A tryptophan set in a β-strand is the landmark of this site on HypA, a hydrogenase maturation factor from Corynebacterium. Hydrophobic residues line the strand, and a helix runs alongside it. The binder is a 113-residue nanobody, numbered sequentially along its chain and not by an antibody scheme. Every structure and effect described here is computed, and none comes from a binding measurement.

Target sequence: MHELSLLNGVVSKVDEVAQGRSVRAVGLIVGKRSGVLVDALEASWPIAQAGTVCDGASLDIEEVEATVWCPTCDSEQEIDEYFALTCPVCGTPTADLRRGQEFSLAWIDVE

Starting nanobody: QVQLQESGGGLVQPGGSLRLSCAASGTSFRIFDMGWYRQAPGKERELVASILSIFDTKYAESVEGRFTISRDNVKNTLYLQMNSLKPEDTAMYYCRDYYYDSWGQGTQVTVSS

In silico complex, binder last:
Amino acid sequence: MHELSLLNGVVSKVDEVAQGRSVRAVGLIVGKRSGVLVDALEASWPIAQAGTVCDGASLDIEEVEATVWCPTCDSEQEIDEYFALTCPVCGTPTADLRRGQEFSLAWIDVE
Amino acid sequence: QVQLQESGGGLVQPGGSLRLSCAASGTSFRIFDMGWYRQAPGKERELVASILSIFDTKYAESVEGRFTISRDNVKNTLYLQMNSLKPEDTAMYYCRDYYYDSWGQGTQVTVSS
């Protein structure tokens, strides 16, 4: 499963940083246009964490809205994750996606 | 909320070295992204170095190869080792945490002969 494989990678990175300490919680940032399904991450977490440094740890996911830079409006604009990359105010097509593609480890809590 | 306290700044000759420290207090459990910024008189605050995704380091082009960011996750302390210092490195240096979006009050680095 794609999300399970991603979480196995997260667990490996957490293990490196924790340096033998128990992990209580893991914080992820996930963009709405990342191609990663938050519900699938949450469903896969019990499998990924079992028997690892993250065993018993909670998973905290922050979702990030997609934004584009509109050169016409000279501003950053939120867009729907399902539609073409265009400025919602003026309609200018833009490929400059500034937010929404994230998948990153933001923090961990250790004992 | 986290509190950040910088130290280690001072006056140093060109070619010299300094090590800045940033002690983080207010949380003893959380490991999060942090960075160093600097601001020279009349200039905007600029990124110097950061540790992102807990372990990925990044450097401004102007300091790469001369500065090293590191941290001690047990002491909750962020470091900036500055070698081969130049007059253009003169600035107030600030520690930033990206999770709570907190800044320290800064420590002055002055490079002059």

In the starting model, the nanobody's CDR1 lies along the target strand around W107, with backbone hydrogen bonds to I108 and V110. CDR2 reaches the target helix at K13 and V17, and CDR3 rests against W107. This design is the current lead as the swaps begin.

The first swap is S53G, at a CDR2 serine that only grazes target S104 and L105. It is predicted to weaken binding, and the variant has no reliable placement on the target. So little contact hardly explains the loss, though glycine may leave the loop too flexible.

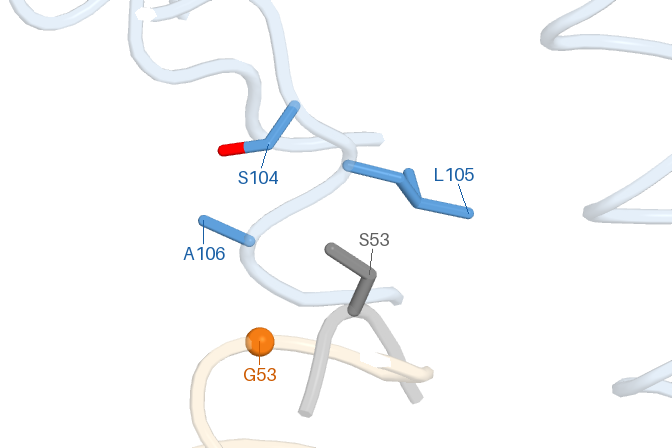
S53G near target S104, L105 and A106, with the old side chain in gray, the new one in orange and target residues in blue. The close-ups each come from a single predicted structure, whose polar contacts are dashed; the text goes by what most predictions agree on, which may be fewer bonds.

D33Y replaces a CDR1 aspartate in marginal contact with target L105 and A106. The modelled interaction gets weaker. With no dependable structure for the complex, it is only a guess that the ring is too bulky so close to the strand.

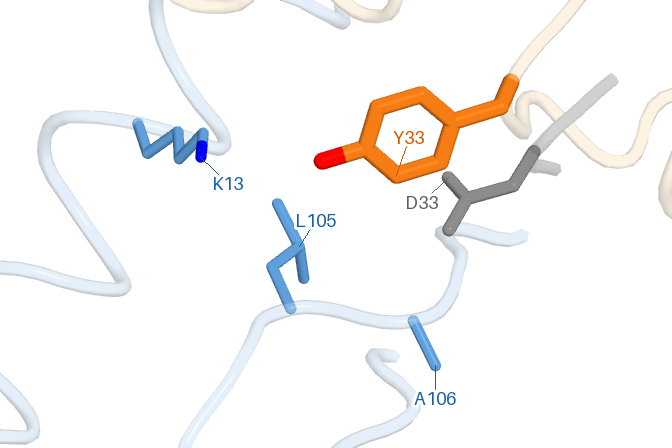
D33Y with target K13, L105 and A106.

R30G removes a CDR1 arginine that lies against target W107 and forms a salt bridge with D109. This swap is predicted to be harmful, and the binder's position becomes uncertain. Glycine gives up charge, contact surface and backbone stiffness together, so the result cannot be pinned on any one of them.

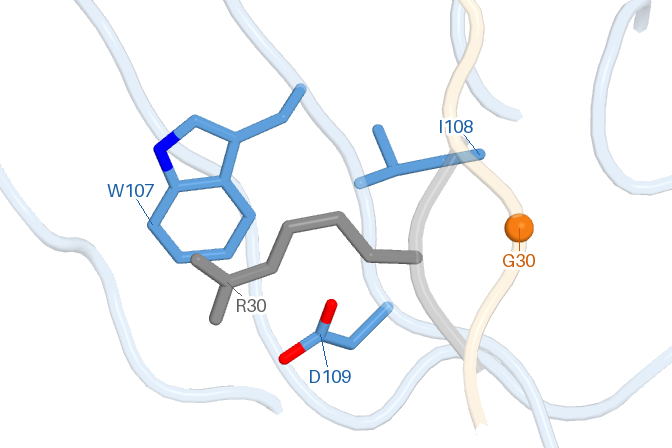
R30G, overlaid on the starting design's pose, with target W107, I108 and D109.

In CDR2, F55D puts a carboxylate in place of a ring that leans on target K13. Predicted binding weakens, and no well-defined complex emerges. Although aspartate could in principle pair with the lysine, nonpolar cover may matter more here, and nearby target E16 could repel an acid.

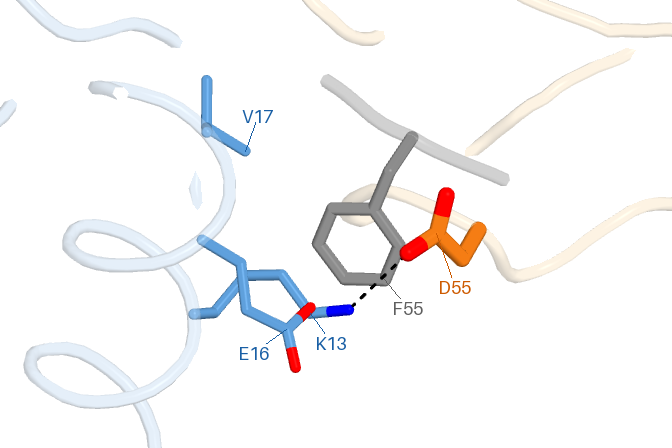
F55D beside target K13, E16 and V17.

I31L alters the CDR1 residue that touches target V17, I108 and V110 and makes a backbone hydrogen bond to I108. The swap is predicted to be harmful. The variant cannot be placed with confidence, which leaves the cause open. One possibility is that isoleucine's β-branching, which favors an extended backbone, helps it pair with the strand.

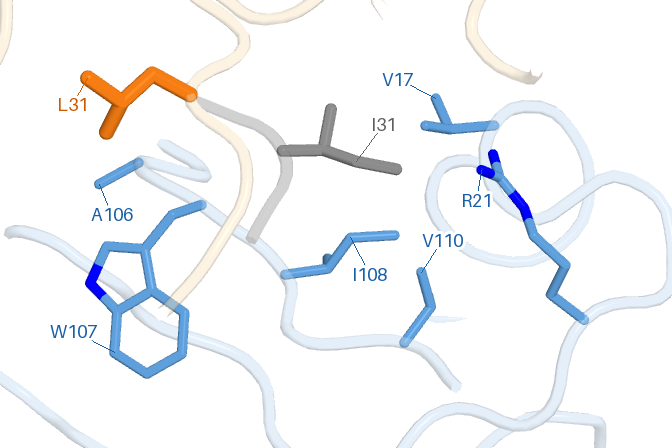
I31L among target V17, R21, A106, W107, I108 and V110.

R30I returns to the arginine that contacts target W107 and D109, this time with a branched hydrocarbon. The modelled interaction gets stronger, and this design becomes the current lead.

The nanobody settles into a different position. Its I30 now touches target I108 and V110 and takes over the backbone hydrogen bond to I108 from binder I31, which also leaves V17. Binder F29 loses its backbone bond to V110 but meets W107, S28 gains a hydrogen bond to D109, and F32 reaches V17. CDR1 appears to have slid along the strand by about one residue. The salt bridge is evidently dispensable when the replacement offers a hydrophobic, strand-favoring side chain, which glycine does not.

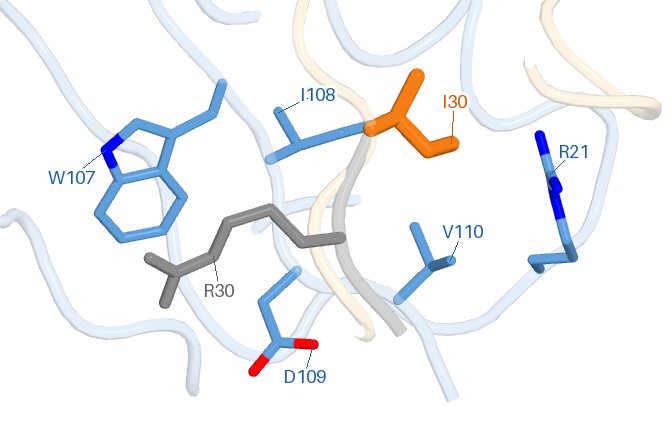
R30I with target R21, W107, I108, D109 and V110.

Y99T shortens the CDR3 tyrosine that both rests against target W107 and hydrogen bonds to it. Predicted binding falls sharply, and the model no longer settles on a trustworthy arrangement. Threonine keeps a hydroxyl but probably lacks the reach and flat surface needed to engage the tryptophan.

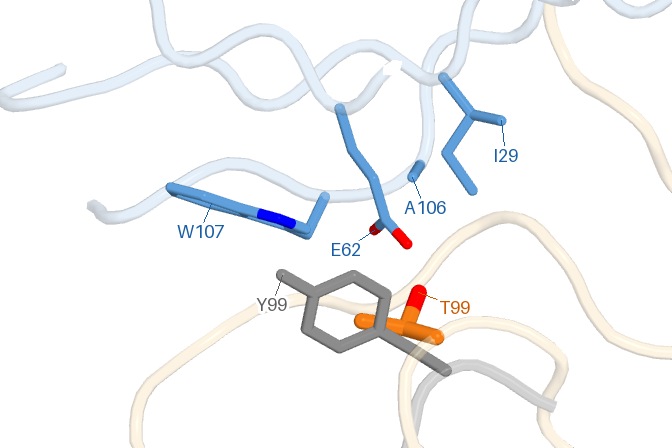
Y99T with target I29, E62, A106 and W107.

F32L trims a CDR1 ring that touches target V17 and the strand from L105 to I108, at a position whose backbone bonds to A106. It is predicted to strengthen binding and joins R30I in the current lead.

Leucine keeps the backbone bond and all those neighbors except I108. Binder I30 gains target V17, while I54 moves off V17 and onto F103 and S104. Binder S53 loses contact with S104, and F55 with K13. A smaller, flexible side chain seems to fit better between helix and strand, letting the adjacent residues resettle.

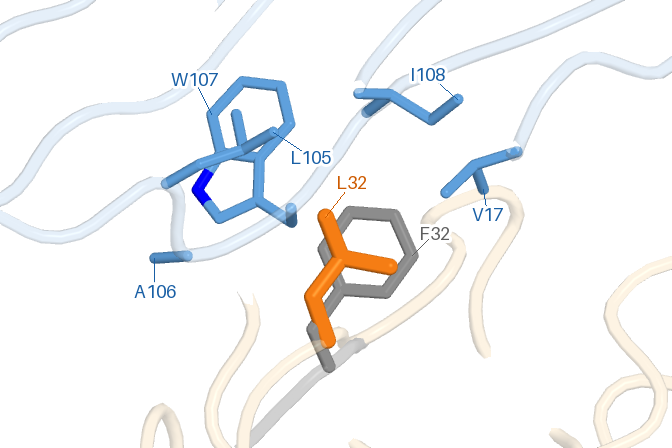
F32L with target V17, L105, A106, W107 and I108.

I54W enlarges the CDR2 residue now lying against target F103, S104 and L105. Again the modelled interaction gets stronger, making R30I/F32L/I54W the current lead.

The tryptophan gives up L105 but spans from F103 and S104 to V10 and K13 on the target helix, and it hydrogen bonds to the backbone of F103. Elsewhere, binder Y99 gains a hydrogen bond to target E62, and D33 loses one to S104. The indole probably suits this spot because it combines a broad nonpolar face with an NH that can donate to a backbone carbonyl.

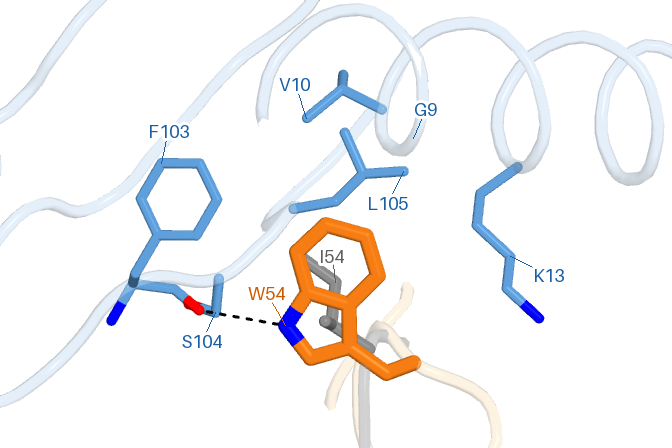
I54W with target G9, V10, K13, F103, S104 and L105.

L52E introduces a charge at a CDR2 leucine that makes no consistent contact with the target. The swap is predicted to be harmless but brings no gain, so the current lead stands. Glutamate also stays clear of the target, which likely accounts for the indifference.

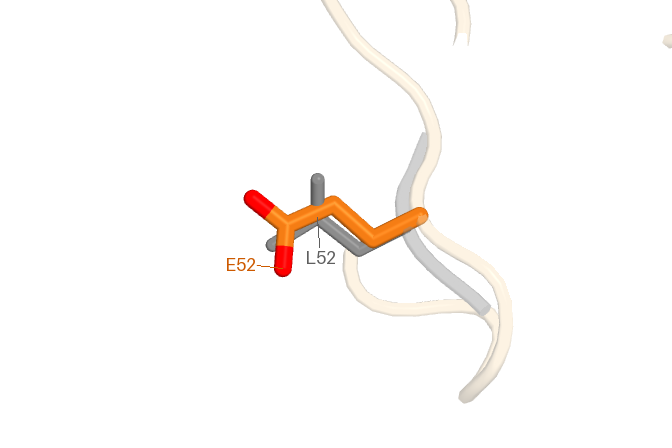
L52E, with no target residue close enough to be drawn.

S28A removes the CDR1 hydroxyl that hydrogen bonds to target D109. Binding is predicted to weaken, and the swap is not kept. Alanine only brushes I108 and D109, and the simplest reading is that the lost hydrogen bond was contributing.

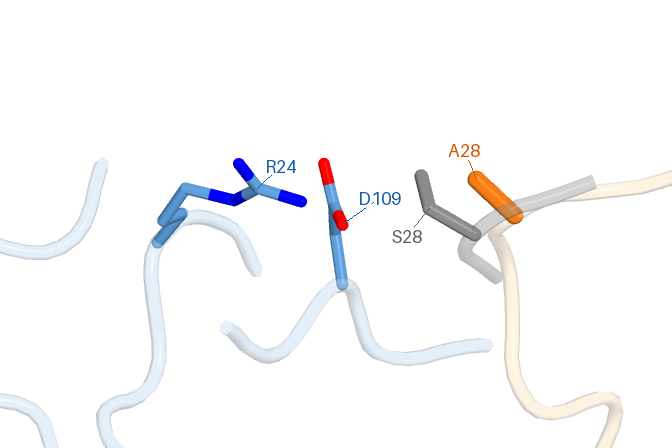
S28A with target R24 and D109.

L32F restores the original ring where the binder's leucine contacts target V17, L105 and A106, now with W54 present. The modelled interaction gets much weaker, and leucine stays.

Phenylalanine keeps the backbone bond to A106 and adds contacts with target W107 and I108. However, binder W54 loses V10 and F103 and turns to V17, while S53 loses L105. The ring appears to gain local contact at the cost of displacing CDR2, so a residue that touches more of the target can still make a poorer design.

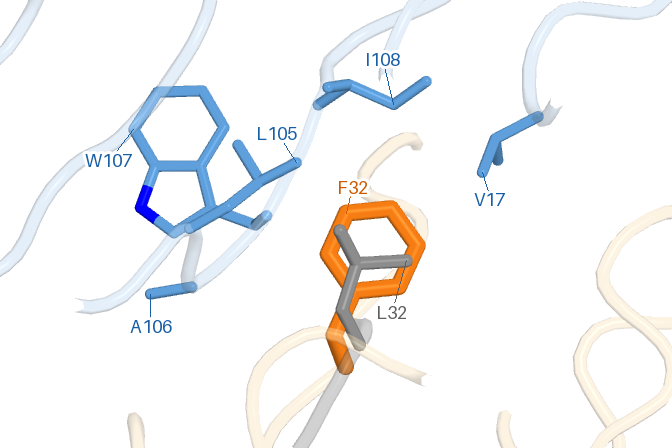
L32F with target V17, L105, A106, W107 and I108.

I31R places a long, positive side chain at a CDR1 position that, in the current lead, only skims target A106 and W107. It is predicted to be very harmful and is dropped. Arginine makes the same faint contacts, so the contacts do not explain the result. An effect on the loop's own shape is possible.

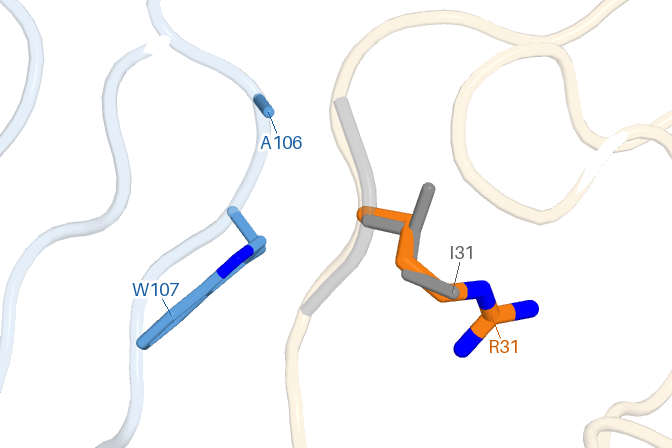
I31R with target A106 and W107.

I31T tries a small polar residue in place of the same isoleucine, with its light touch on target A106 and W107. Predicted binding is essentially unchanged, and the current lead keeps I31. The contacts remain just as slight. Threonine shares isoleucine's β-branching, unlike arginine and leucine, so shape may matter more than hydrophobicity here, although leucine was tested before CDR1 moved.

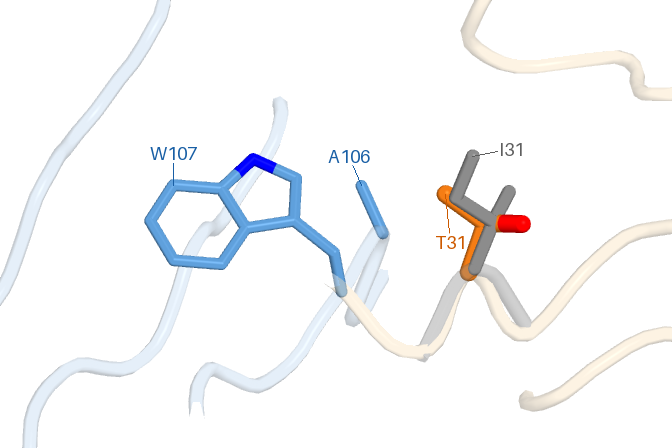
I31T with target A106 and W107.

S28I exchanges the serine bonded to target D109 for a larger, nonpolar residue. The swap is predicted to weaken binding greatly and is set aside. Isoleucine makes only glancing contact with D109, and binder Y99 loses its hydrogen bond to target E62. Like alanine, isoleucine cannot donate to the carboxylate, and its bulk may also nudge the binder out of place.

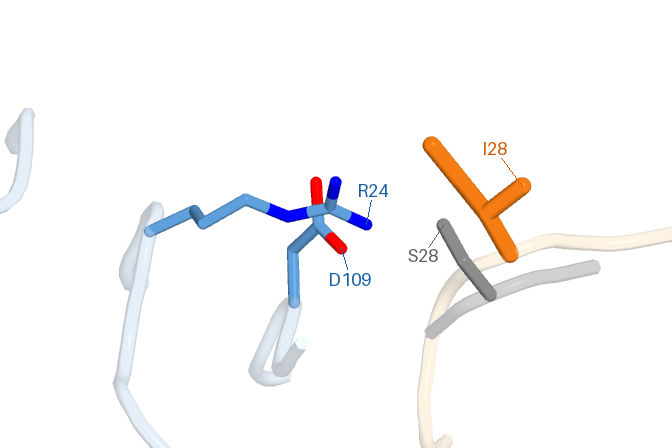
S28I with target R24 and D109.

L32Y puts a phenol ring in place of the leucine that meets target V17, L105 and A106. The modelled interaction gets far weaker, so the current lead is unchanged.

The backbone bond to A106 survives, as do the contacts with V17 and L105, but the side chain no longer rests on A106. Binder I30 loses its packing with target I108, and a new hydrogen bond from the S53 backbone to K13 does not compensate. Together with the phenylalanine results, this suggests that an aromatic ring crowds the space and disturbs neighboring contacts.

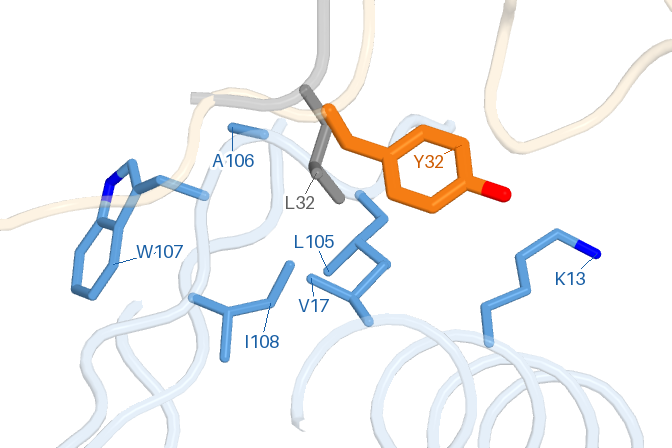
L32Y with target K13, V17, L105, A106, W107 and I108.

The best design overall is R30I/F32L/I54W. It is predicted to bind far more strongly than the starting nanobody, and its interface is modelled with confidence.

Final nanobody: QVQLQESGGGLVQPGGSLRLSCAASGTSFIILDMGWYRQAPGKERELVASILSWFDTKYAESVEGRFTISRDNVKNTLYLQMNSLKPEDTAMYYCRDYYYDSWGQGTQVTVSS

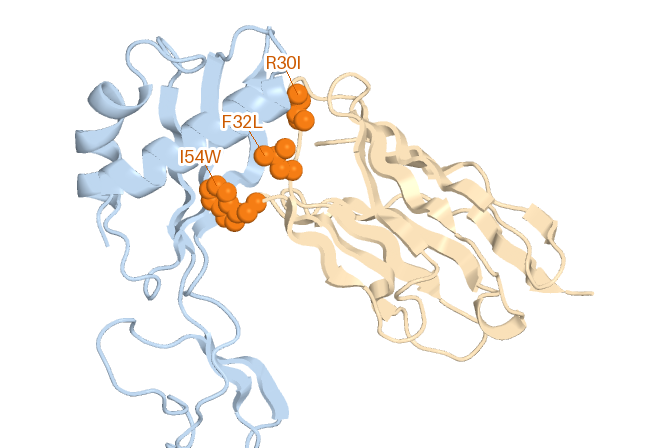
The final complex, with the target in pale blue, the binder in pale orange and the side chains that differ from the start as orange spheres.

The predictions favor a binder that pairs with the target strand and fills the hydrophobic surface between that strand and the helix. Binder positions 30 and 32 supply backbone hydrogen bonds to target I108 and A106. Of the residues tried, isoleucine suits position 30, against V17, I108 and V110, and leucine suits position 32, against V17, L105 and A106. The place for a large aromatic is position 54, where tryptophan bridges helix and strand and bonds to the F103 backbone.

Around this core, the models favor a small hydrogen-bond donor at binder position 28 for target D109, and tyrosine at 99 to lie against W107 and bond to both it and E62. Binder F29 also covers W107, and framework N73 touches V17 and bonds through its backbone to R21, but neither was varied. S53 and F55 are worth keeping, though each faced only one alternative, in the starting design. In the final model, S53 bonds to the target's L105 backbone and F55 covers E16 and V17.

Binder position 52 tolerates glutamate, and 31 accepts threonine. The predictions argue against aromatic rings at 32, nonpolar residues at 28, a short side chain at 99 and arginine at 31. On the evidence of the starting design, they also disfavor glycine at 30 or 53, leucine at 31, tyrosine at 33 and aspartate at 55.